Mutations in a minibinder against a Planctomycetia universal stress protein

Target sequence: MSLFTGKALVVPWDFSEMSQASLQKAIDCVDDPSLIRVVHVATLPPAGEPGVLWGTVTEDSIAEHCQESFAKYCQGKPGYDRVTFTTLFGDPGSQITEYAENENAELIIISSHGHTGLAHLFIGSVAERVVRLAHCPVLVLRS

Starting binder sequence: EPKIKGWKPTEPSDAEPDADVELYNPGEDGDLFVADVLADGKVEVVAIYDPDDDDDEPNRAEPQTYERQ

Predicted starting complex, target first:
């Protein structure tokens, strides 16, 4: 693939059909799925919520749950067992783009709602934020 | 002469664009280059805009073909 030089690809993931399409696009684009970095940005519930107060809901417990859910999605899908999955916490746009920079990613693959012709992205979307913040190319899939 | 990090100008391509995707390339000067991805893996820049200017709309560019360095 002339888009790739053998460096990491970042695929933002939120368990939606759109993010599933982004991951499949990445799988289809590479010979080596171990280059694919799937990243999910989660939030903690407010500190006043019962699980947080009692210490049963933590960043670690949320990340573990997300990893388990992602692993279930990947069962039986060729190549999916070789991607990495990481959960981050914070603002999705900044966390995704900082992660991509830290991993020296050469491409971010993300889906967006609506029509993408001539740079028309949905204002306020995570895809629009990622496009504005990224220091590497961003491939946007139409849905 | 636009400079896109990691890409070099090349001869125009006859390959069909992938209608399902667009590529957003950061430029060395802070502009974003919007490109079609062609079936041969080259890209064709079709618009440019400044993402830091809330009033800036993407400007149609004369088509220019690039390939990954």
């Amino acid at each position: 693939m002339s888009l790739f030089t053998g460096k990491a690809l970042v695929v933002p993931w939120d368990f939606s059909e759109m993010s599933q399409a982004s991951l499949q696009k990445a799988i289809d684009c590479v010979d080596d799925p171990s280059l694919i970095r799937v990243v999910h940005v989660a939030t903690l519930p407010p500190a006043g919520e019962p699980g947080v107060l009692w210490g049963t809901v933590t960043e670690d417990s949320i990340a573990e749950h997300c990893q388990e859910s992602f692993a279930k999605y990947c069962q039986g899908k060729p190549g999916y067992d070789r991607v990495t999955f990481t959960t981050l916490f914070g603002d999705p746009g900044s966390q995704i783009t900082e992660y991509a920079e830290n991993e020296n990613a050469e491409l971010i693959i993300i889906s967006s709602h609506g029509h993408t012709g001539l740079a028309h992205l949905f204002i306020g979307s995570v895809a629009e934020r990622v496009v504005r913040l990224a220091h590497c190319p961003v491939l946007v899939l139409r849905s | 002469e636009p400079k896109i990090k990691g890409w070099k100008p090349t001869e125009p391509s006859d390959a069909e664009p992938d209608a399902d995707v667009e590529l957003y390339n950061p430029g060395e000067d802070g502009d974003l280059f919007v490109a079609d991805v062609l079936a041969d893996g080259k890209v064709e820049v079709v618009a440019i805009y400044d993402p830091d200017d809330d009033d800036d709309e993407p400007n149609r560019a004369e088509p220019q073909t690039y390939e990954r360095q």

The site centred on the target's last strand, Val138 to Arg142. Binder Asp20, Glu22 and Tyr24 paired backbone to backbone with target Arg142, Val140 and Val138, while binder Val21 and Leu23 lay against target Leu139. Around this pairing, the binder reached the target's N-terminus, the helix carrying Val131 and Arg132, and the loop near Leu118. No experiment stands behind the structures or binding outcomes described here; all are predictions. Each variant was made from the best design so far, called the parent.

The predicted effect of Pro26→Arg/Tyr49→Phe on binding, judged against the starting design, was an improvement. Pro26 had rested on target His135 to Pro137, whereas arginine, a hydrogen-bond donor, bonded to the backbone of target Arg132 and Ala134. Position 49 gave up target Ala119 and only grazed Arg132. The new bonds may explain the gain, though neither mutation was tried alone. Both were carried forward.

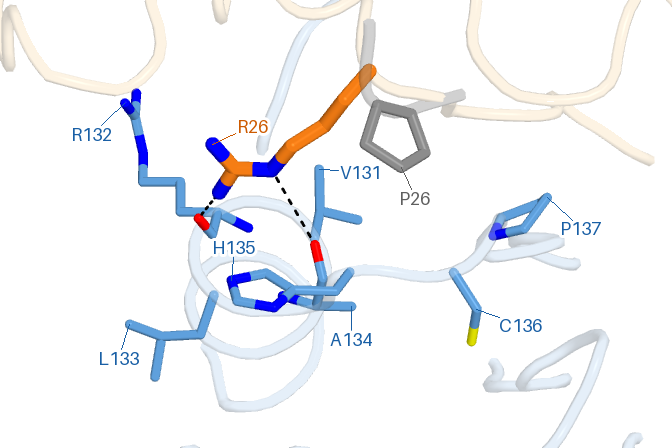
Pro26→Arg beside target Val131 to Pro137, with the old side chain gray, the new one orange and target residues blue. The close-ups each come from a single predicted structure, whose polar contacts are dashed; the text counts only contacts that most of the models share.

Next came Tyr24→Asn/Ala47→Pro/Pro58→Met, and the modelled hold on the target was far looser. The binder could not be placed reliably. Of the three original residues, only Tyr24 had steady contacts, including target Val131 and Val140. Small, polar asparagine probably covered these poorly, and proline may also have disrupted the binder strand at 47.

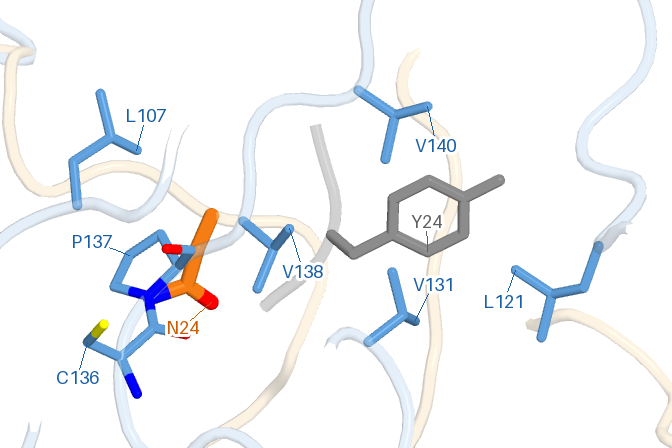
Tyr24→Asn, laid onto the parent's pose, near target Val131, Val138 and Val140.

Upon Asp20→Trp/Asp54→Thr, the complex was predicted to form less readily. Trp20 kept the backbone bond to target Arg142, but its ring found no partner. Position 54 lost a glancing contact with target Arg132. Removing two negative charges near arginines may have been the cost.

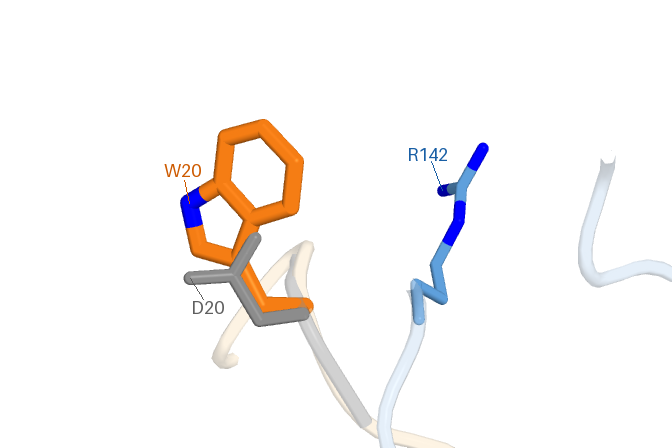
Asp20→Trp beside target Arg142.

Asn25→Val/Val37→Trp/Arg68→Leu made for a worse predicted binder. Val25 still lay on target Pro137, and Trp37 reached beyond target Leu3 to Cys29 and Leu139. Leucine, however, could replace neither Arg68's salt bridge to target Glu106 nor its hydrogen bond to the Leu3 backbone, losses that plausibly outweighed the added packing.

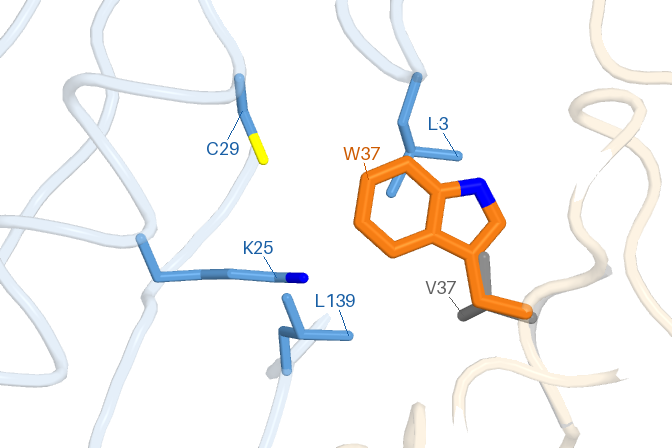
Val37→Trp among target Leu3, Lys25, Cys29 and Leu139.

The computed effect of Leu32→Ala/Asp52→Glu on binding was negative. Leu32 had touched target Val131, which the shorter alanine did not reach. Position 52 had no lasting contact in either form, so the lost hydrophobic packing was the likelier cause.

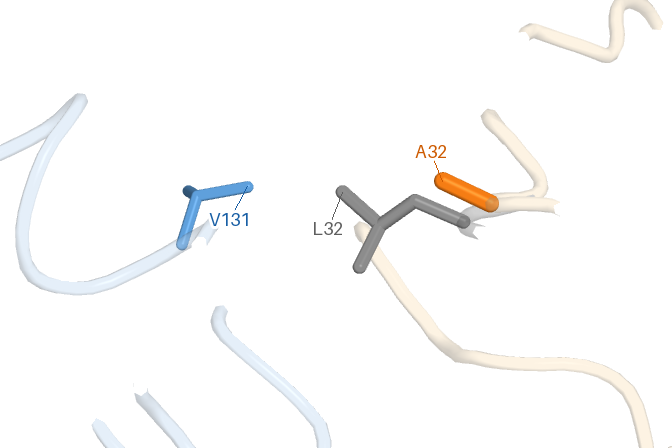
Leu32→Ala beside target Val131.

The Arg26→Ala/Val37→Thr/Arg68→Met change hurt predicted binding badly. The polar bonds of both arginines disappeared and the binder shifted. Ala26 sat on target Pro137, Thr37 left target Leu3 for Lys25, and Met68 met target Leu9 and Leu107. This suggested that the original side chains had helped fix the binder's position.

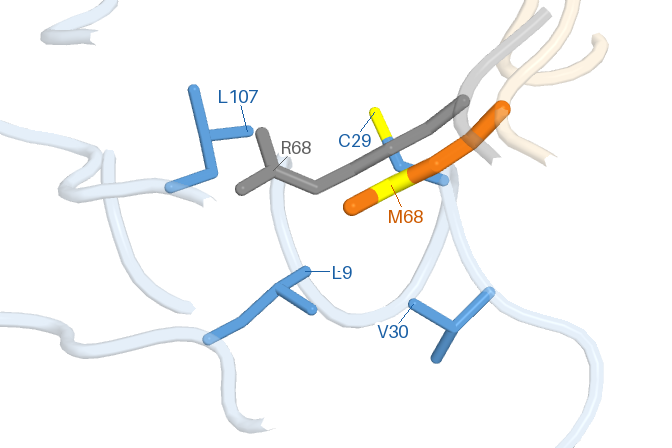
Arg68→Met, with the parent laid onto the new pose, near target Leu9 and Leu107.

Judged against the parent, Glu22→Tyr/Leu23→Ala/Arg26→Tyr brought a large reduction in predicted binding. Tyr22 reached target Leu118 but traded the salt bridge with Arg142 for a hydrogen bond. Ala23 gave up leucine's packing against target Leu3 and Leu139, and Tyr26 lost the bonds to target Arg132 and Ala134. Any of these losses could have contributed.

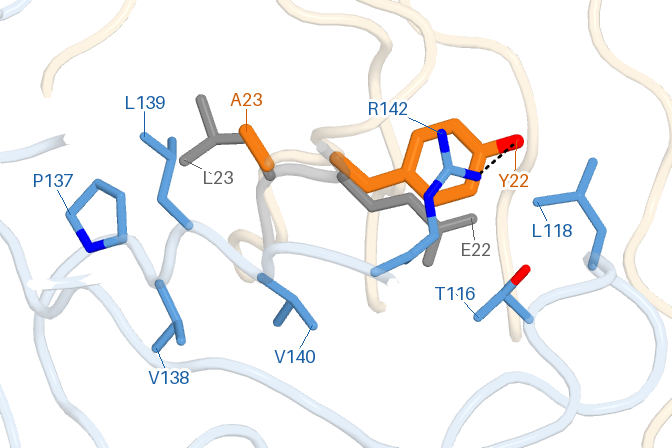
Glu22→Tyr/Leu23→Ala near target Leu118, Leu139 and Arg142.

With Ala19→Ile/Asp20→His/Glu22→Tyr, the modelled hold was looser. Position 19 stayed out of steady contact and the backbone pairing survived. Tyr22 again lay against target Leu118 and Arg142 at the expense of the salt bridge, suggesting that rings suited the surroundings of this arginine less well than the two acids.

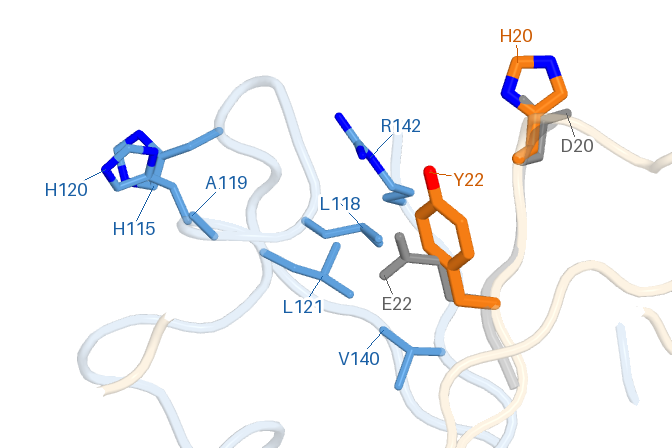
Asp20→His/Glu22→Tyr near target Leu118, Val140 and Arg142.

Upon Asp20→Asn/Leu32→Lys/Gly41→Ala, the complex was expected to form far less readily. The binder sat differently, although Asn20 kept the backbone bond to target Arg142. Position 32 left target Val131, and position 41 lost a faint touch on target Ser2. A charged lysine was probably a poor match for the hydrophobic spot leucine had filled.

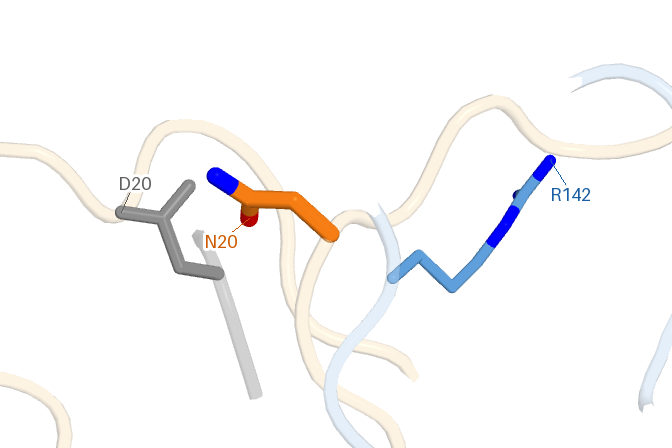
Asp20→Asn beside target Arg142.

Asp20→Glu/Leu23→Lys/Tyr24→Leu made for a far worse predicted binder. No trustworthy arrangement of the complex emerged. In the parent, Leu23 had covered target Leu3 and Leu139, and Tyr24 had covered Val131 and Val140. Adding a charge and removing a ring likely undermined this hydrophobic centre.

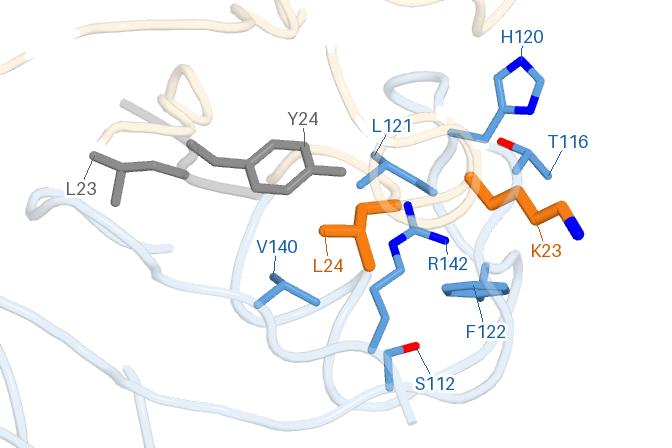
Leu23→Lys/Tyr24→Leu, laid onto the parent's pose, near target Leu121, Val140 and Arg142.

The computed effect of Glu22→Asn/Glu57→Gln/Ala61→Val on binding was strongly positive. Asn22 kept the backbone pairing, replaced the salt bridge to target Arg142 with a hydrogen bond, and touched target Ala119. Where Glu57 had made no steady contact, Gln57 settled against target His120 and Leu121 and bonded to the latter's backbone. Position 61 remained without a partner. Binder Tyr24 also gained a bond to target Arg142, while binder Pro51 and Asp53 added contacts with target Arg132. Neutral amides may fit against the target loop more easily than acids, which are costly to shield from water. All three mutations passed into the new parent.

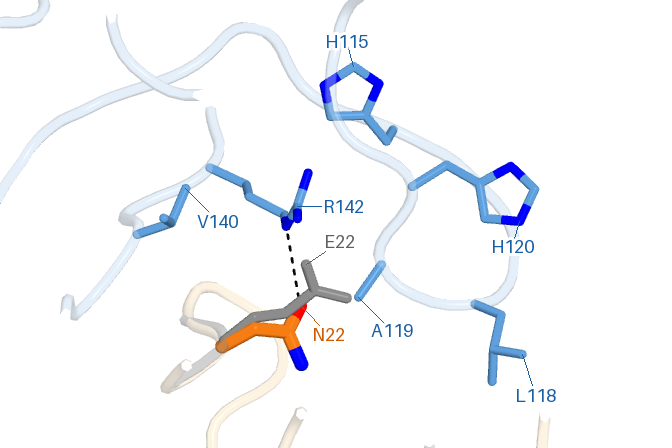
Glu22→Asn near target Ala119, Val140 and Arg142.

The Leu23→Gly/Tyr24→Leu change severely hurt predicted binding. The binder's placement again became uncertain. Glycine had no side chain to offer target Leu3 and Leu139, and leucine lacked both tyrosine's ring and the hydroxyl suited to bonding with target Ala119 and Arg142. Either loss could have been responsible.

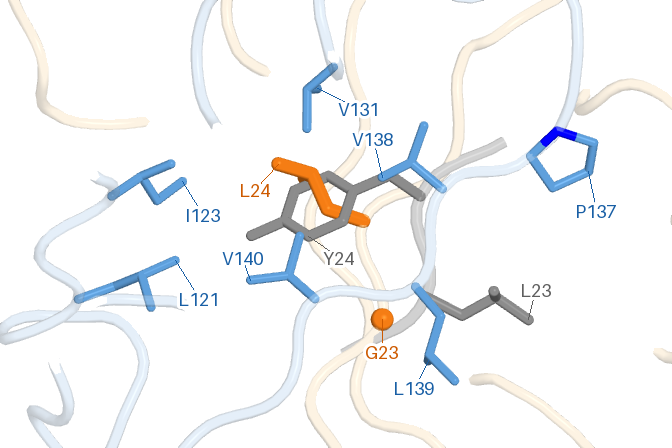
Leu23→Gly/Tyr24→Leu near target Leu121, Val131, Leu139 and Val140.

The effect of Arg26→Trp/Gln57→Glu, judged against the parent, was a reduction in predicted binding. Trp26 kept the bond to target Ala134 but merely leaned on Arg132. The restored Glu57 let go of target His120 and Leu121, and binder Asn22 and Phe49 lost contact with the same loop. This supported a role for Gln57 without isolating it.

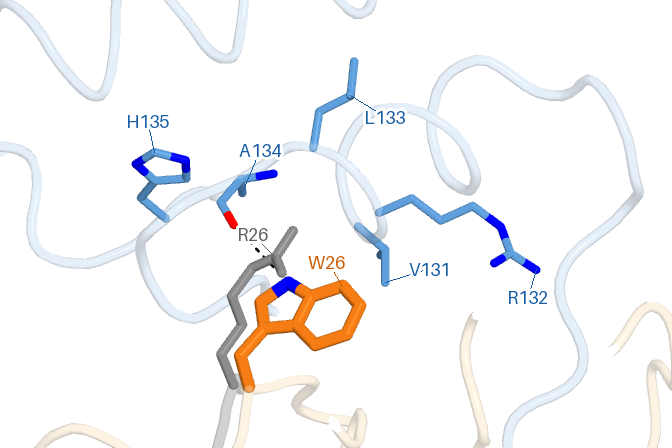
Arg26→Trp beside target Val131 to His135.

After Pro51→Leu/Arg68→Glu, the modelled hold was much looser. Leu51 only brushed target Arg132, which Pro51 had held through packing and a backbone bond. Glu68 lost the bonds to target Leu3 and Glu106, and the reversed charge may have repelled the latter.

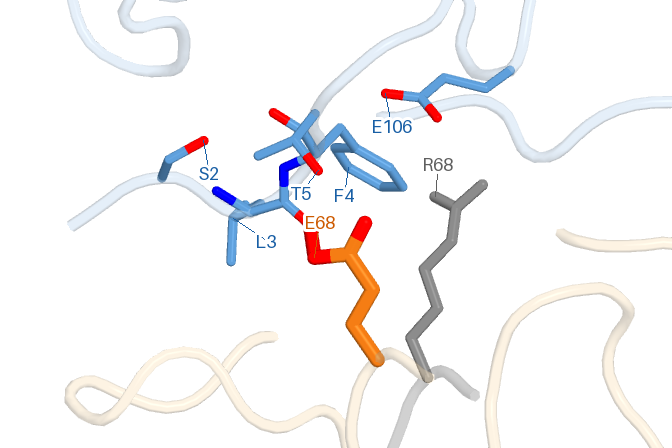
Arg68→Glu near target Ser2 to Thr5 and Glu106.

Upon Asp18→Trp/Asp50→Trp/Pro51→Asp, the complex was predicted to form less readily. Trp18 rested on target Lys25 in place of a salt bridge, and positions 50 and 51 both lost touch with target Arg132. The added bulk apparently did not repay the polar contacts lost at these basic residues.

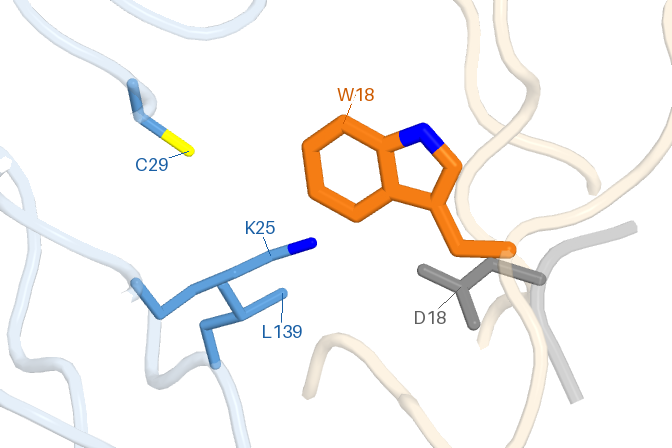
Asp18→Trp near target Lys25, Cys29 and Leu139.

Asp20→Ile/Leu32→Thr/Asn59→Tyr made for a much worse predicted binder. Ile20 preserved the backbone bond to target Arg142, but Thr32 scarcely reached target Val131, and Tyr59 lost a marginal contact with target Leu118. Binder Asn22, Tyr24 and Arg26 each lost a contact too. Weaker packing at 32 may have unsettled the neighbouring strand.

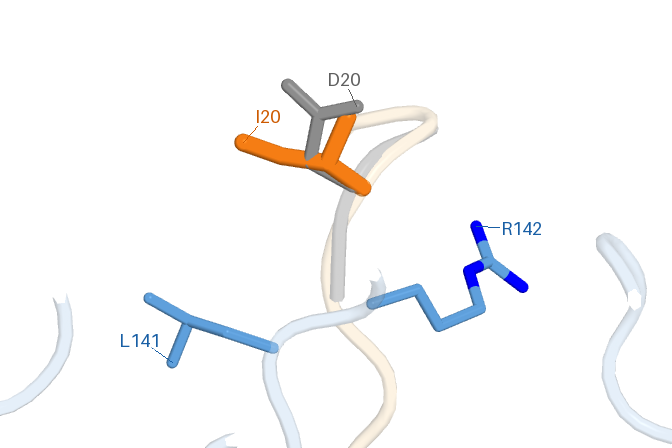
Asp20→Ile beside target Leu141 and Arg142.

The best design overall carried Glu22→Asn/Pro26→Arg/Tyr49→Phe/Glu57→Gln/Ala61→Val. Its interface was modelled with confidence, and it was predicted to bind far better than the starting design.

Final binder sequence: EPKIKGWKPTEPSDAEPDADVNLYNRGEDGDLFVADVLADGKVEVVAIFDPDDDDDQPNRVEPQTYERQ

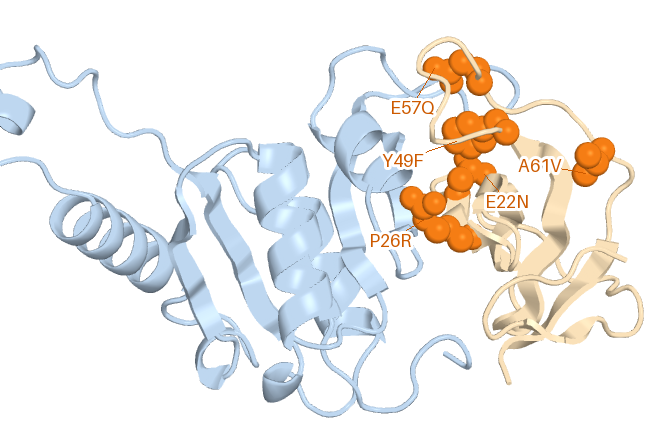
The final complex, with the target pale blue, the binder pale orange and the mutated side chains as orange spheres.

The predictions favored a binder strand paired with target Val138 to Arg142, with hydrophobic Val21 and Leu23 over target Leu139, and aromatic Tyr24 and a full-sized Leu32 over target Val131. Around that centre they favored matched polar groups: Arg26 for the backbone of target Arg132 and Ala134, Arg68 for target Leu3 and Glu106, and Asp18 for target Lys25. Neutral amides at binder positions 22 and 57 appeared to suit the target's Ala119 to Leu121 loop, and Pro51 suited target Arg132. Because mutations always came in groups, these preferences are inferences. On that evidence, the changes to avoid were shrinking or charging the hydrophobic centre, replacing Arg68 or Asp20, and exchanging polar partners for bulky rings.